The target is an HTH cro/C1-type domain-containing protein from Acetobacter, or possibly one domain of it: MTPDDIKTARQKAGLTQQESADMMRVHLRTWQKWEYGKREMSLGLLEMFLILSREPNVSNDHAADLERETE

The starting binder is an antibody Fv: VH: QVQLVQSGAEVKKPGASVKVSCKASGYNVTLYATHWVRQAPGQGLEWIGKIFEKYNIIHFNQKFEDRATLTVDRSTSTVYMELSSLRSEDTAVYYCAKSQRGYMAYWGQGTTVTVSS VL: DIQMTQSPSSLSASVGDRVTITCRTSGNVNNELAWYQQKPGKAPKLLIYNANKLQDAVPSRFSGSGSGTDYTLTISSLQPEDFATYYCQHYVLDPDTFGGGTKVEIK

Predicted complex (target, then binder):
């Protein structure tokens, strides 16, 4: 996913970078690395973000697991 | 039409609490963050915090974290900001604002809070 | 925290002048920056969002530019109604979301 795709998805969800990091249960710096192109965000992580932004009460545990799997 | 209407001016003594209301109309108040910003006489804008019910988010400026409370009454579309242990330095105009992706597109008219000994 | 340094703190200008106001941030805000106008006794009014996007009903003489840590608000031809205080704001993370303000005064 491109940095612009990630930024667009977050902005459409109405979230700041910090709020998006909190929702995905990752550190702010991890989210910023994705948005600034310093780390690739997997399609699976972006799909999890989109699911959580539509249905915020869904568990965030999968987001943390997906991040660990891609590293 | 999007509108935020705030409660009237308050005069308080040091050590008291104040609760300012912000009634939102023209949109669902739970689906957008509501920010609180204050402005002391002759000073700039100071962010107090925000509430975003859709995502269960309540965040504060660390300066206010021990004294500020944000709540929403969904049935009346009203956001409340309560500030306790008031000091003279808390004398300011308090604004609520509807966030659009983090920036504040719509603002309430402001509520003057005066804290005098 | 991201610190916002807005300059100048005040300026004097005449109707018709081109005015530039800068906002420098201590960390990358990635165009997550807004500009507000405030007149005495009024709530702030949004002018620019996402660094360079003009809010609805805002006159086209206002424009925003910049990237990373350096952002500029430009008024291409100052009008009588533009004498106000201007604030930048980032929305990357909490807190400290506003610059210190720039008061634009009639010369």
């Amino acid at each position: 996913m491109t940095p612009d795709d990630i930024k667009t998805a977050r902005q459409k969800a109405g979230l700041t970078q910090q709020e998006s990091a909190d929702m995905m249960r990752v550190h702010l710096r991890t989210w910023q690395k994705w948005e600034y192109g310093k780390r690739e965000m997997s399609l699976g992580l972006l799909e999890m973000f989109l699911i959580l932004s539509r249905e915020p009460n869904v568990s965030n545990d999968h987001a943390a697991d997906l991040e660990r799997e891609t590293e | 039409q999007v509108q935020l209407v705030q409660s009237g001016a308050e005069v308080k003594k040091p050590g008291a609490s104040v609760k300012v209301s912000c009634k939102a109309s023209g949109y669902n108040v739970t689906l957008y963050a509501t920010h609180w910003v204050r402005q002391a006489p002759g000073q700039g804008l100071e962010w107090i915090g925000k509430i975003f019910e859709k995502y269960n988010i309540i965040h504060f400026n660390q300066k206010f974290e021990d004294r500020a409370t944000l709540t929403v009454d969904r049935s009346t579309s009203t956001v409340y900001m309560e500030l306790s242990s008031l000091r003279s330095e808390d004398t300011a105009v308090y604004y609520c604002a509807k966030s659009q992706r983090g920036y504040m597109a719509y603002w309430g008219q402001g509520t003057t809070v005066t804290v005098s000994s | 925290d991201i610190q916002m340094t807005q300059s100048p703190s005040s300026l004097s200008a005449s109707v018709g002048d081109r005015v530039t106001i800068t906002c420098r941030t201590s960390g990358n805000v990635n165009n997550e920056l807004a500009w507000y106008q405030q007149k005495p006794g009024k709530a702030p009014k949004l002018l620019i969002y996402n660094a360079n996007k003009l809010q609805d009903a805002v006159p086209s003489r206002f424009s925003g530019s910049g990237s990373g840590t350096d952002y500029t608000l430009t008024i291409s031809s100052l009008q009588p109604e533009d004498f106000a205080t201007y604030y930048c704001q980032h929305y990357v993370l909490d807190p400290d979301t506003f610059g210190g303000g720039t008061k634009v005064e009639i010369k």

The site is largely helical. The light chain faces Lys7, Arg10, Gln11 and Tyr36, while CDR-H2 reaches Glu19, Leu15, Met23 and the backbone around Ser53. Binder residues carry H: or L:, target residues have no prefix, and numbering is sequential along each chain. All structures and binding effects here are computed, not measured.

Our model suggests that L:Glu32→Gln severely hinders recognition of the target. The CDR-L1 glutamate forms salt bridges with Lys7 and Arg10 and hydrogen-bonds to Gln11, whereas the mutant cannot be placed reliably. Glutamine keeps the shape but drops the charge, so this basic patch probably needs an anion.

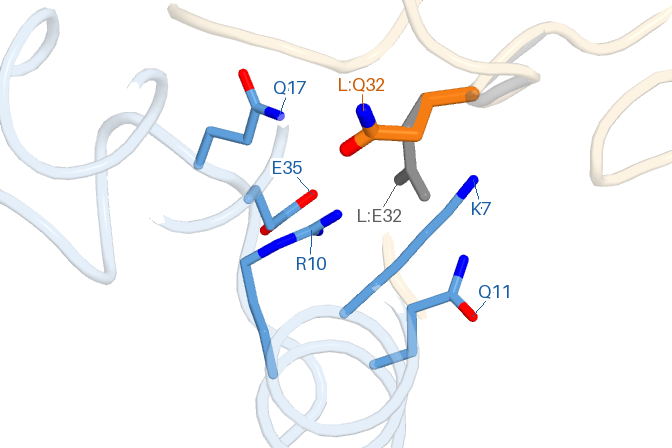
L:Glu32→Gln, overlaid on the earlier pose near Lys7, Arg10 and Gln11, with the old side chain gray, the new one orange and target residues blue. In every panel, a dashed line is a polar contact in that particular model; only those that persist from model to model count as bonds in the text.

The predicted outcome of L:Glu32→Asp is a gain in binding. The shorter acid keeps the same partners, though it lies near Glu35, and L:Asp94 now sits close to Glu19. Those like-charge approaches hardly explain an improvement, but the retained salt bridges fit the need for an anion. This becomes the incumbent.

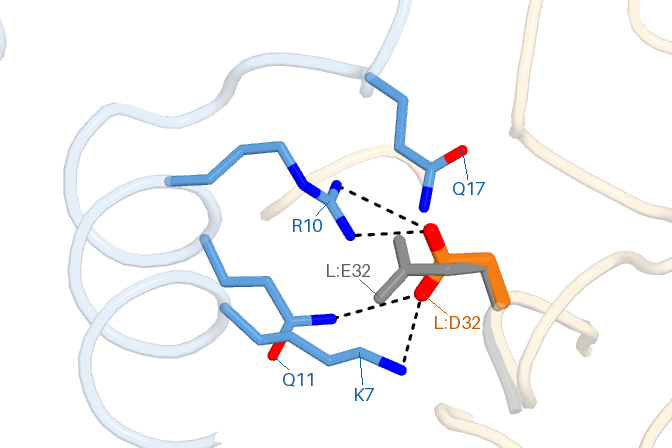
L:Glu32→Asp beside Lys7, Arg10 and Gln11.

At first pass, L:Asn30→Phe + L:Asp32→Trp + L:Asn50→Thr looks very damaging to predicted binding. No dependable pose emerges. In the incumbent, L:Asn30 touches Tyr36 and makes a backbone hydrogen bond to Lys7, L:Asp32 pairs with the basic patch, and L:Asn50 hydrogen-bonds to Gln11. Losing the acid again is a likely cause, though the mutations cannot be separated.

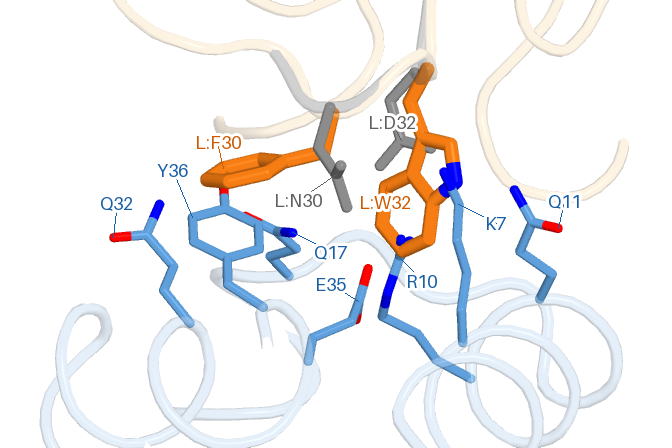
L:Asp32→Trp and L:Asn30→Phe, overlaid on the earlier pose near Lys7, Arg10 and Tyr36.

Predicted affinity following L:Asp94→Asn turns out higher. This CDR-L3 position trades a close approach to the like-charged Glu19 for a hydrogen bond with it, and packs against Thr16. Relief of repulsion is the natural reading. Among other shifts, H:Phe52 meets Leu15 and L:Asn30 hydrogen-bonds to Glu35. The mutation is carried forward.

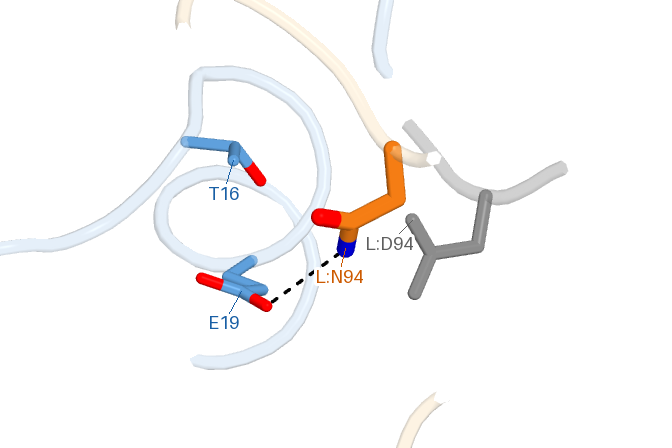
L:Asp94→Asn with Thr16 and Glu19.

The model suggests that L:Val92→Asn leaves recognition essentially unaffected. Both residues lie against Gln17 and share a backbone-to-backbone hydrogen bond with it, which asks little of the side chain. L:Asn94 switches its hydrogen bond from Glu19 to Thr16, hinting that its neutrality matters more than its partner. Valine stays.

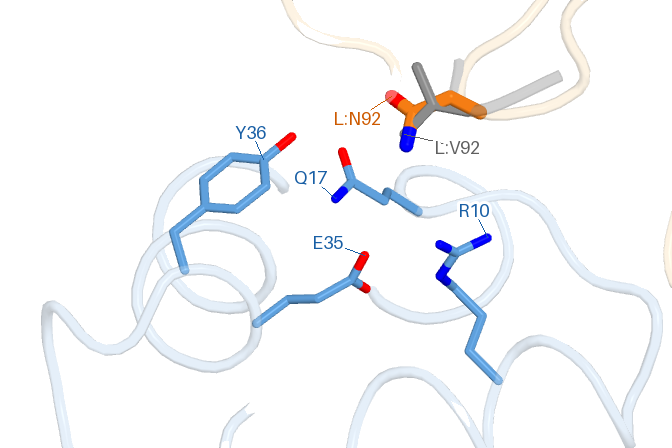
L:Val92→Asn near Gln17, Arg10 and Tyr36.

For H:Arg101→Glu, the computed outcome is a gain in binding. Either side chain packs from CDR-H3 against Gln11 and Lys12, so the benefit is plausibly electrostatic, with an acid replacing a base next to a lysine. H:Lys54 and H:Tyr55 also pick up contact with Pro56. This mutant takes over as incumbent.

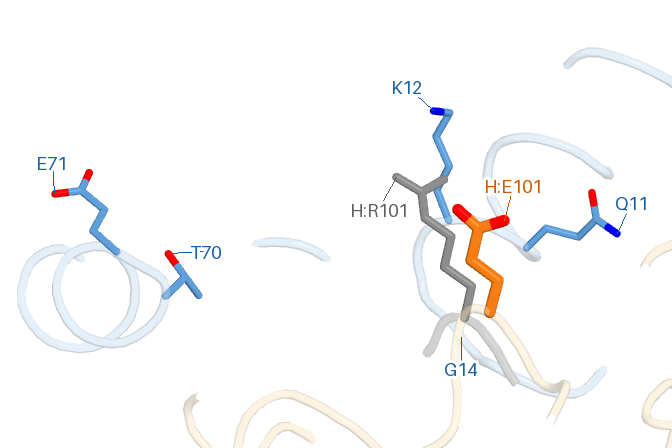
H:Arg101→Glu beside Gln11, Lys12 and Gly14.

A quick look at H:Asn28→Ser + H:Glu101→Ser + L:Tyr91→Ala says it hurts predicted binding. H:Ser101 keeps Gln11 but lets go of Lys12, and L:Asn30 loses its bond to Glu35. Position H:28 has no consistent target contact, and L:91 only grazes Arg10 and Thr16 either way. The missing acid is a reasonable suspect, but nothing isolates it.

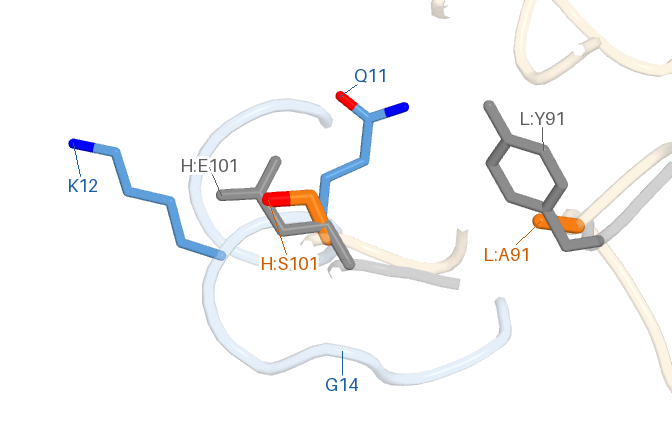
H:Glu101→Ser and L:Tyr91→Ala, with Gln11, Lys12 and Gly14.

Modelled affinity after H:Tyr55→His is about unchanged. The CDR-H2 tyrosine packs against Leu15, Met23, Ser53 and Pro56 and hydrogen-bonds to the backbones of Ala13 and Ser53. Histidine gives up Ala13 and Pro56, keeps the rest, and adds a main-chain hydrogen bond to Asn57. A smaller polar ring apparently serves as well, and the incumbent stands.

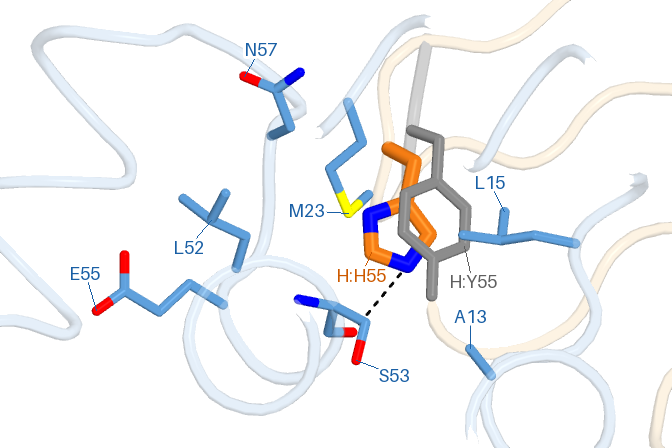
H:Tyr55→His among Ala13, Leu15, Met23, Ser53 and Asn57.

Our model suggests that H:Tyr55→Glu greatly weakens recognition. With the ring gone, the complex has no trustworthy pose. A carboxylate is probably ill suited to the nonpolar side chains of Leu15 and Met23, and unlike tyrosine or histidine it cannot donate a hydrogen bond to a backbone carbonyl.

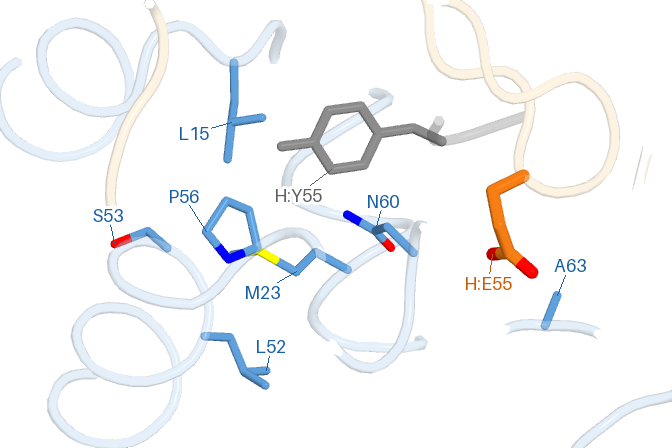
H:Tyr55→Glu with Leu15, Met23, Ser53 and Pro56.

The predicted result of H:Tyr55→His + H:Ser99→Ala + L:Asp96→Leu is improved binding. Histidine again engages Met23, Ser53 and Asn57. Position H:99 makes no lasting target contact before or after, and L:Leu96 merely brushes Thr16, which the aspartate did not regularly reach. Since histidine alone was neutral, the gain presumably involves one or both companions, though the contacts do not show how. All three join the incumbent.

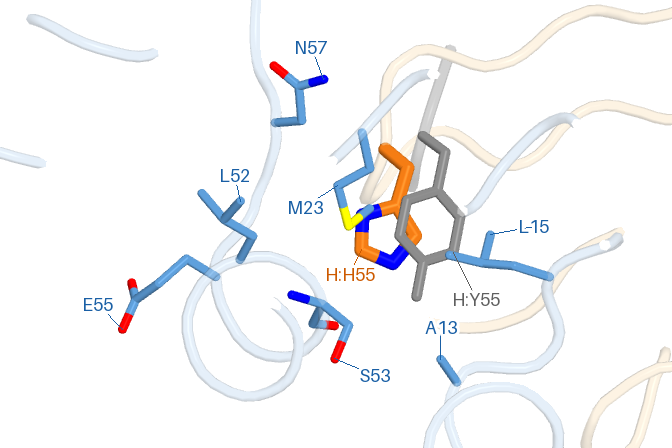
H:Tyr55→His near Leu15, Met23, Ser53 and Asn57.

On a quick pass, L:Leu93→Ile seems binding-neutral in the model. Leucine rests on the target's Leu28, while the β-branched isoleucine leans on Gln17 instead. One packing contact seems to substitute for the other, and leucine is retained.

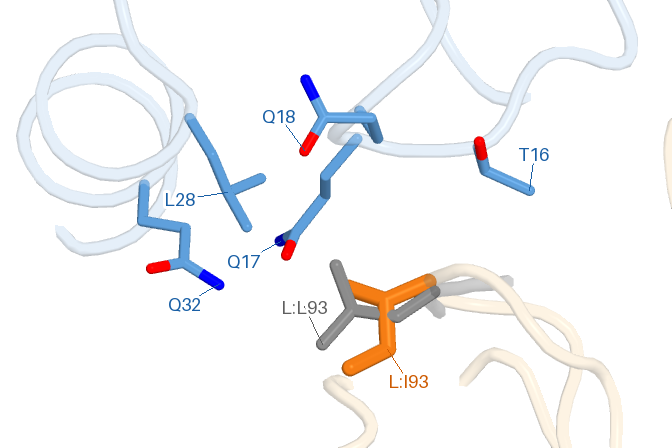
L:Leu93→Ile with Gln17, Gln18 and Leu28.

Expected affinity following H:Lys54→Arg stays much the same. Lysine packs against Arg54 and hydrogen-bonds to the main chain at Ser53 and Asn57. Arginine keeps the packing and bonds to the backbone of Arg54 instead. The exchange looks even, and it is not adopted.

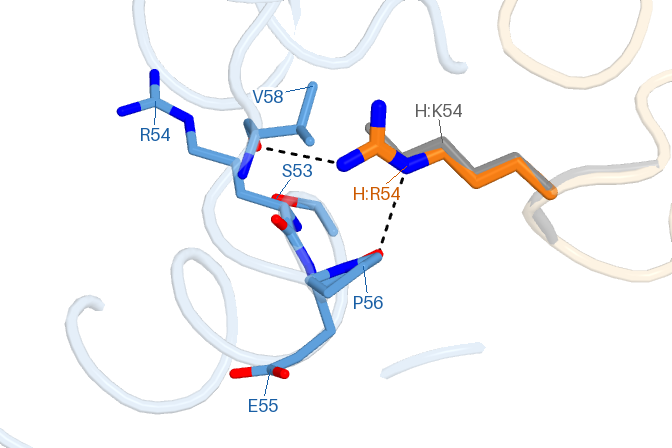
H:Lys54→Arg near Ser53, Arg54 and Pro56, with the old binder overlaid on the new pose.

The model finds that H:Asn56→Ser makes little difference to recognition. The asparagine packs against Asn57, which the shorter serine scarcely reaches. That contact probably contributes little, and the incumbent is unchanged.

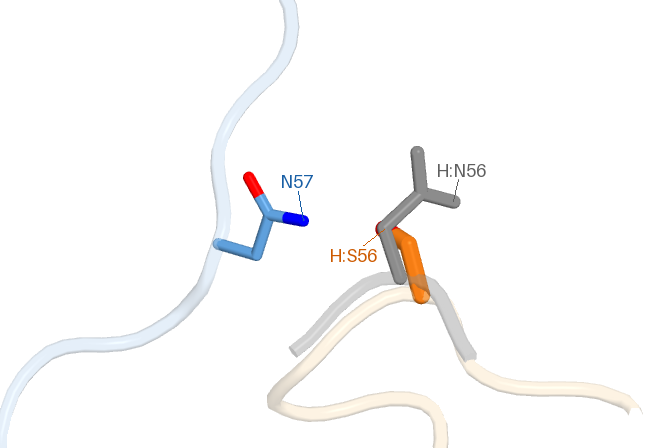
H:Asn56→Ser beside Asn57.

The computed outcome of H:Lys54→Leu is no real change in binding. Leucine sheds the lysine's hydrogen bonds and its packing on Arg54, leaving only a glancing touch on Ser53. Taken with the arginine mutant, this suggests a permissive position despite its busy appearance. Lysine remains.

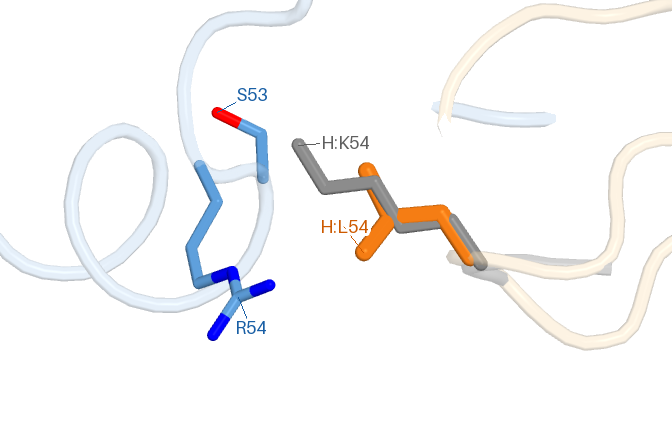
H:Lys54→Leu near Ser53 and Arg54, with the old binder overlaid on the new pose.

At first pass, H:Lys50→Arg + H:Asn56→Ser + L:Val92→Lys seems to hurt predicted binding badly. The model cannot settle on a pose. Serine at H:56 was tolerated alone, which points toward the other mutations. Arginine may disturb the salt bridge from H:Lys50 to Glu19, or lysine, replacing the valine against Gln17, may bring positive charge too near Arg10.

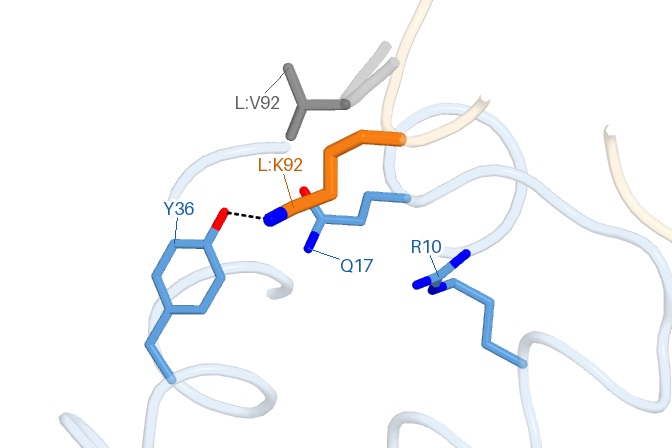
L:Val92→Lys near Arg10, Gln17 and Tyr36.

Predicted affinity following L:Asn28→Phe turns out far lower. Both residues pack against Tyr36, so the local contact does not explain it. Elsewhere, despite some new contacts, H:Glu101 loses the salt bridge it makes with Lys12 in the incumbent, L:Asn30 loses Glu35, and L:Asn50 stops packing on Gln11. The bulky ring may shift how the whole Fv sits.

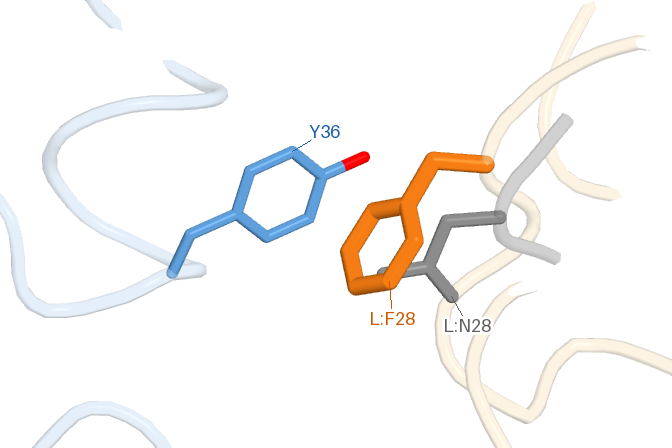
L:Asn28→Phe against Tyr36.

The best design overall, predicted to bind far better than the start and with a confidently modelled interface, carries H:Tyr55→His + H:Ser99→Ala + H:Arg101→Glu + L:Glu32→Asp + L:Asp94→Asn + L:Asp96→Leu: VH: QVQLVQSGAEVKKPGASVKVSCKASGYNVTLYATHWVRQAPGQGLEWIGKIFEKHNIIHFNQKFEDRATLTVDRSTSTVYMELSSLRSEDTAVYYCAKAQEGYMAYWGQGTTVTVSS VL: DIQMTQSPSSLSASVGDRVTITCRTSGNVNNDLAWYQQKPGKAPKLLIYNANKLQDAVPSRFSGSGSGTDYTLTISSLQPEDFATYYCQHYVLNPLTFGGGTKVEIK

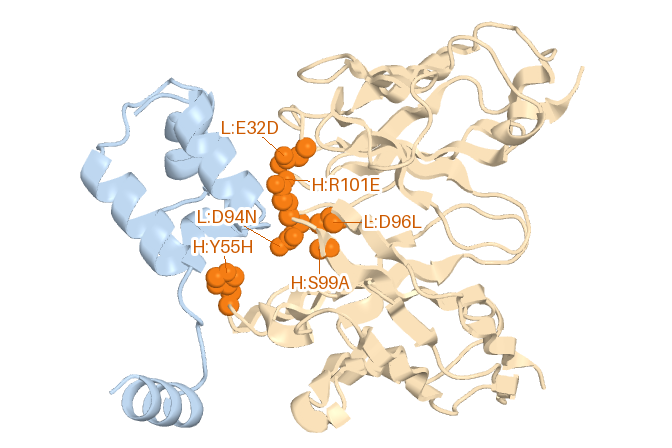
The final complex, with the target pale blue, the binder pale orange and side chains that differ from the start as orange spheres.

Against this target, the predictions chiefly favor matching local charge. Lys7 and Arg10 want an acid at L:32, preferably aspartate, and Lys12 suits glutamate at H:101. Glu19 pairs with H:Lys50, a position never varied alone, and prefers a neutral amide to an acid at L:94. The surface around Met23 and Ser53 favors a ring that can donate a hydrogen bond at H:55, either tyrosine or histidine. The asparagines at L:28, L:30 and L:50 cover Tyr36, Glu35 and Gln11 and look worth keeping. H:Ala99 and L:Leu96 are supported only as part of a combination.

There is latitude at H:54 and H:56, and for similarly sized residues at L:92 and L:93, although none of those single mutations brings a predicted gain. The predictions argue against removing the charge at L:32, putting an acid at H:55, or placing a bulky aromatic at L:28, even with Tyr36 there to pack against.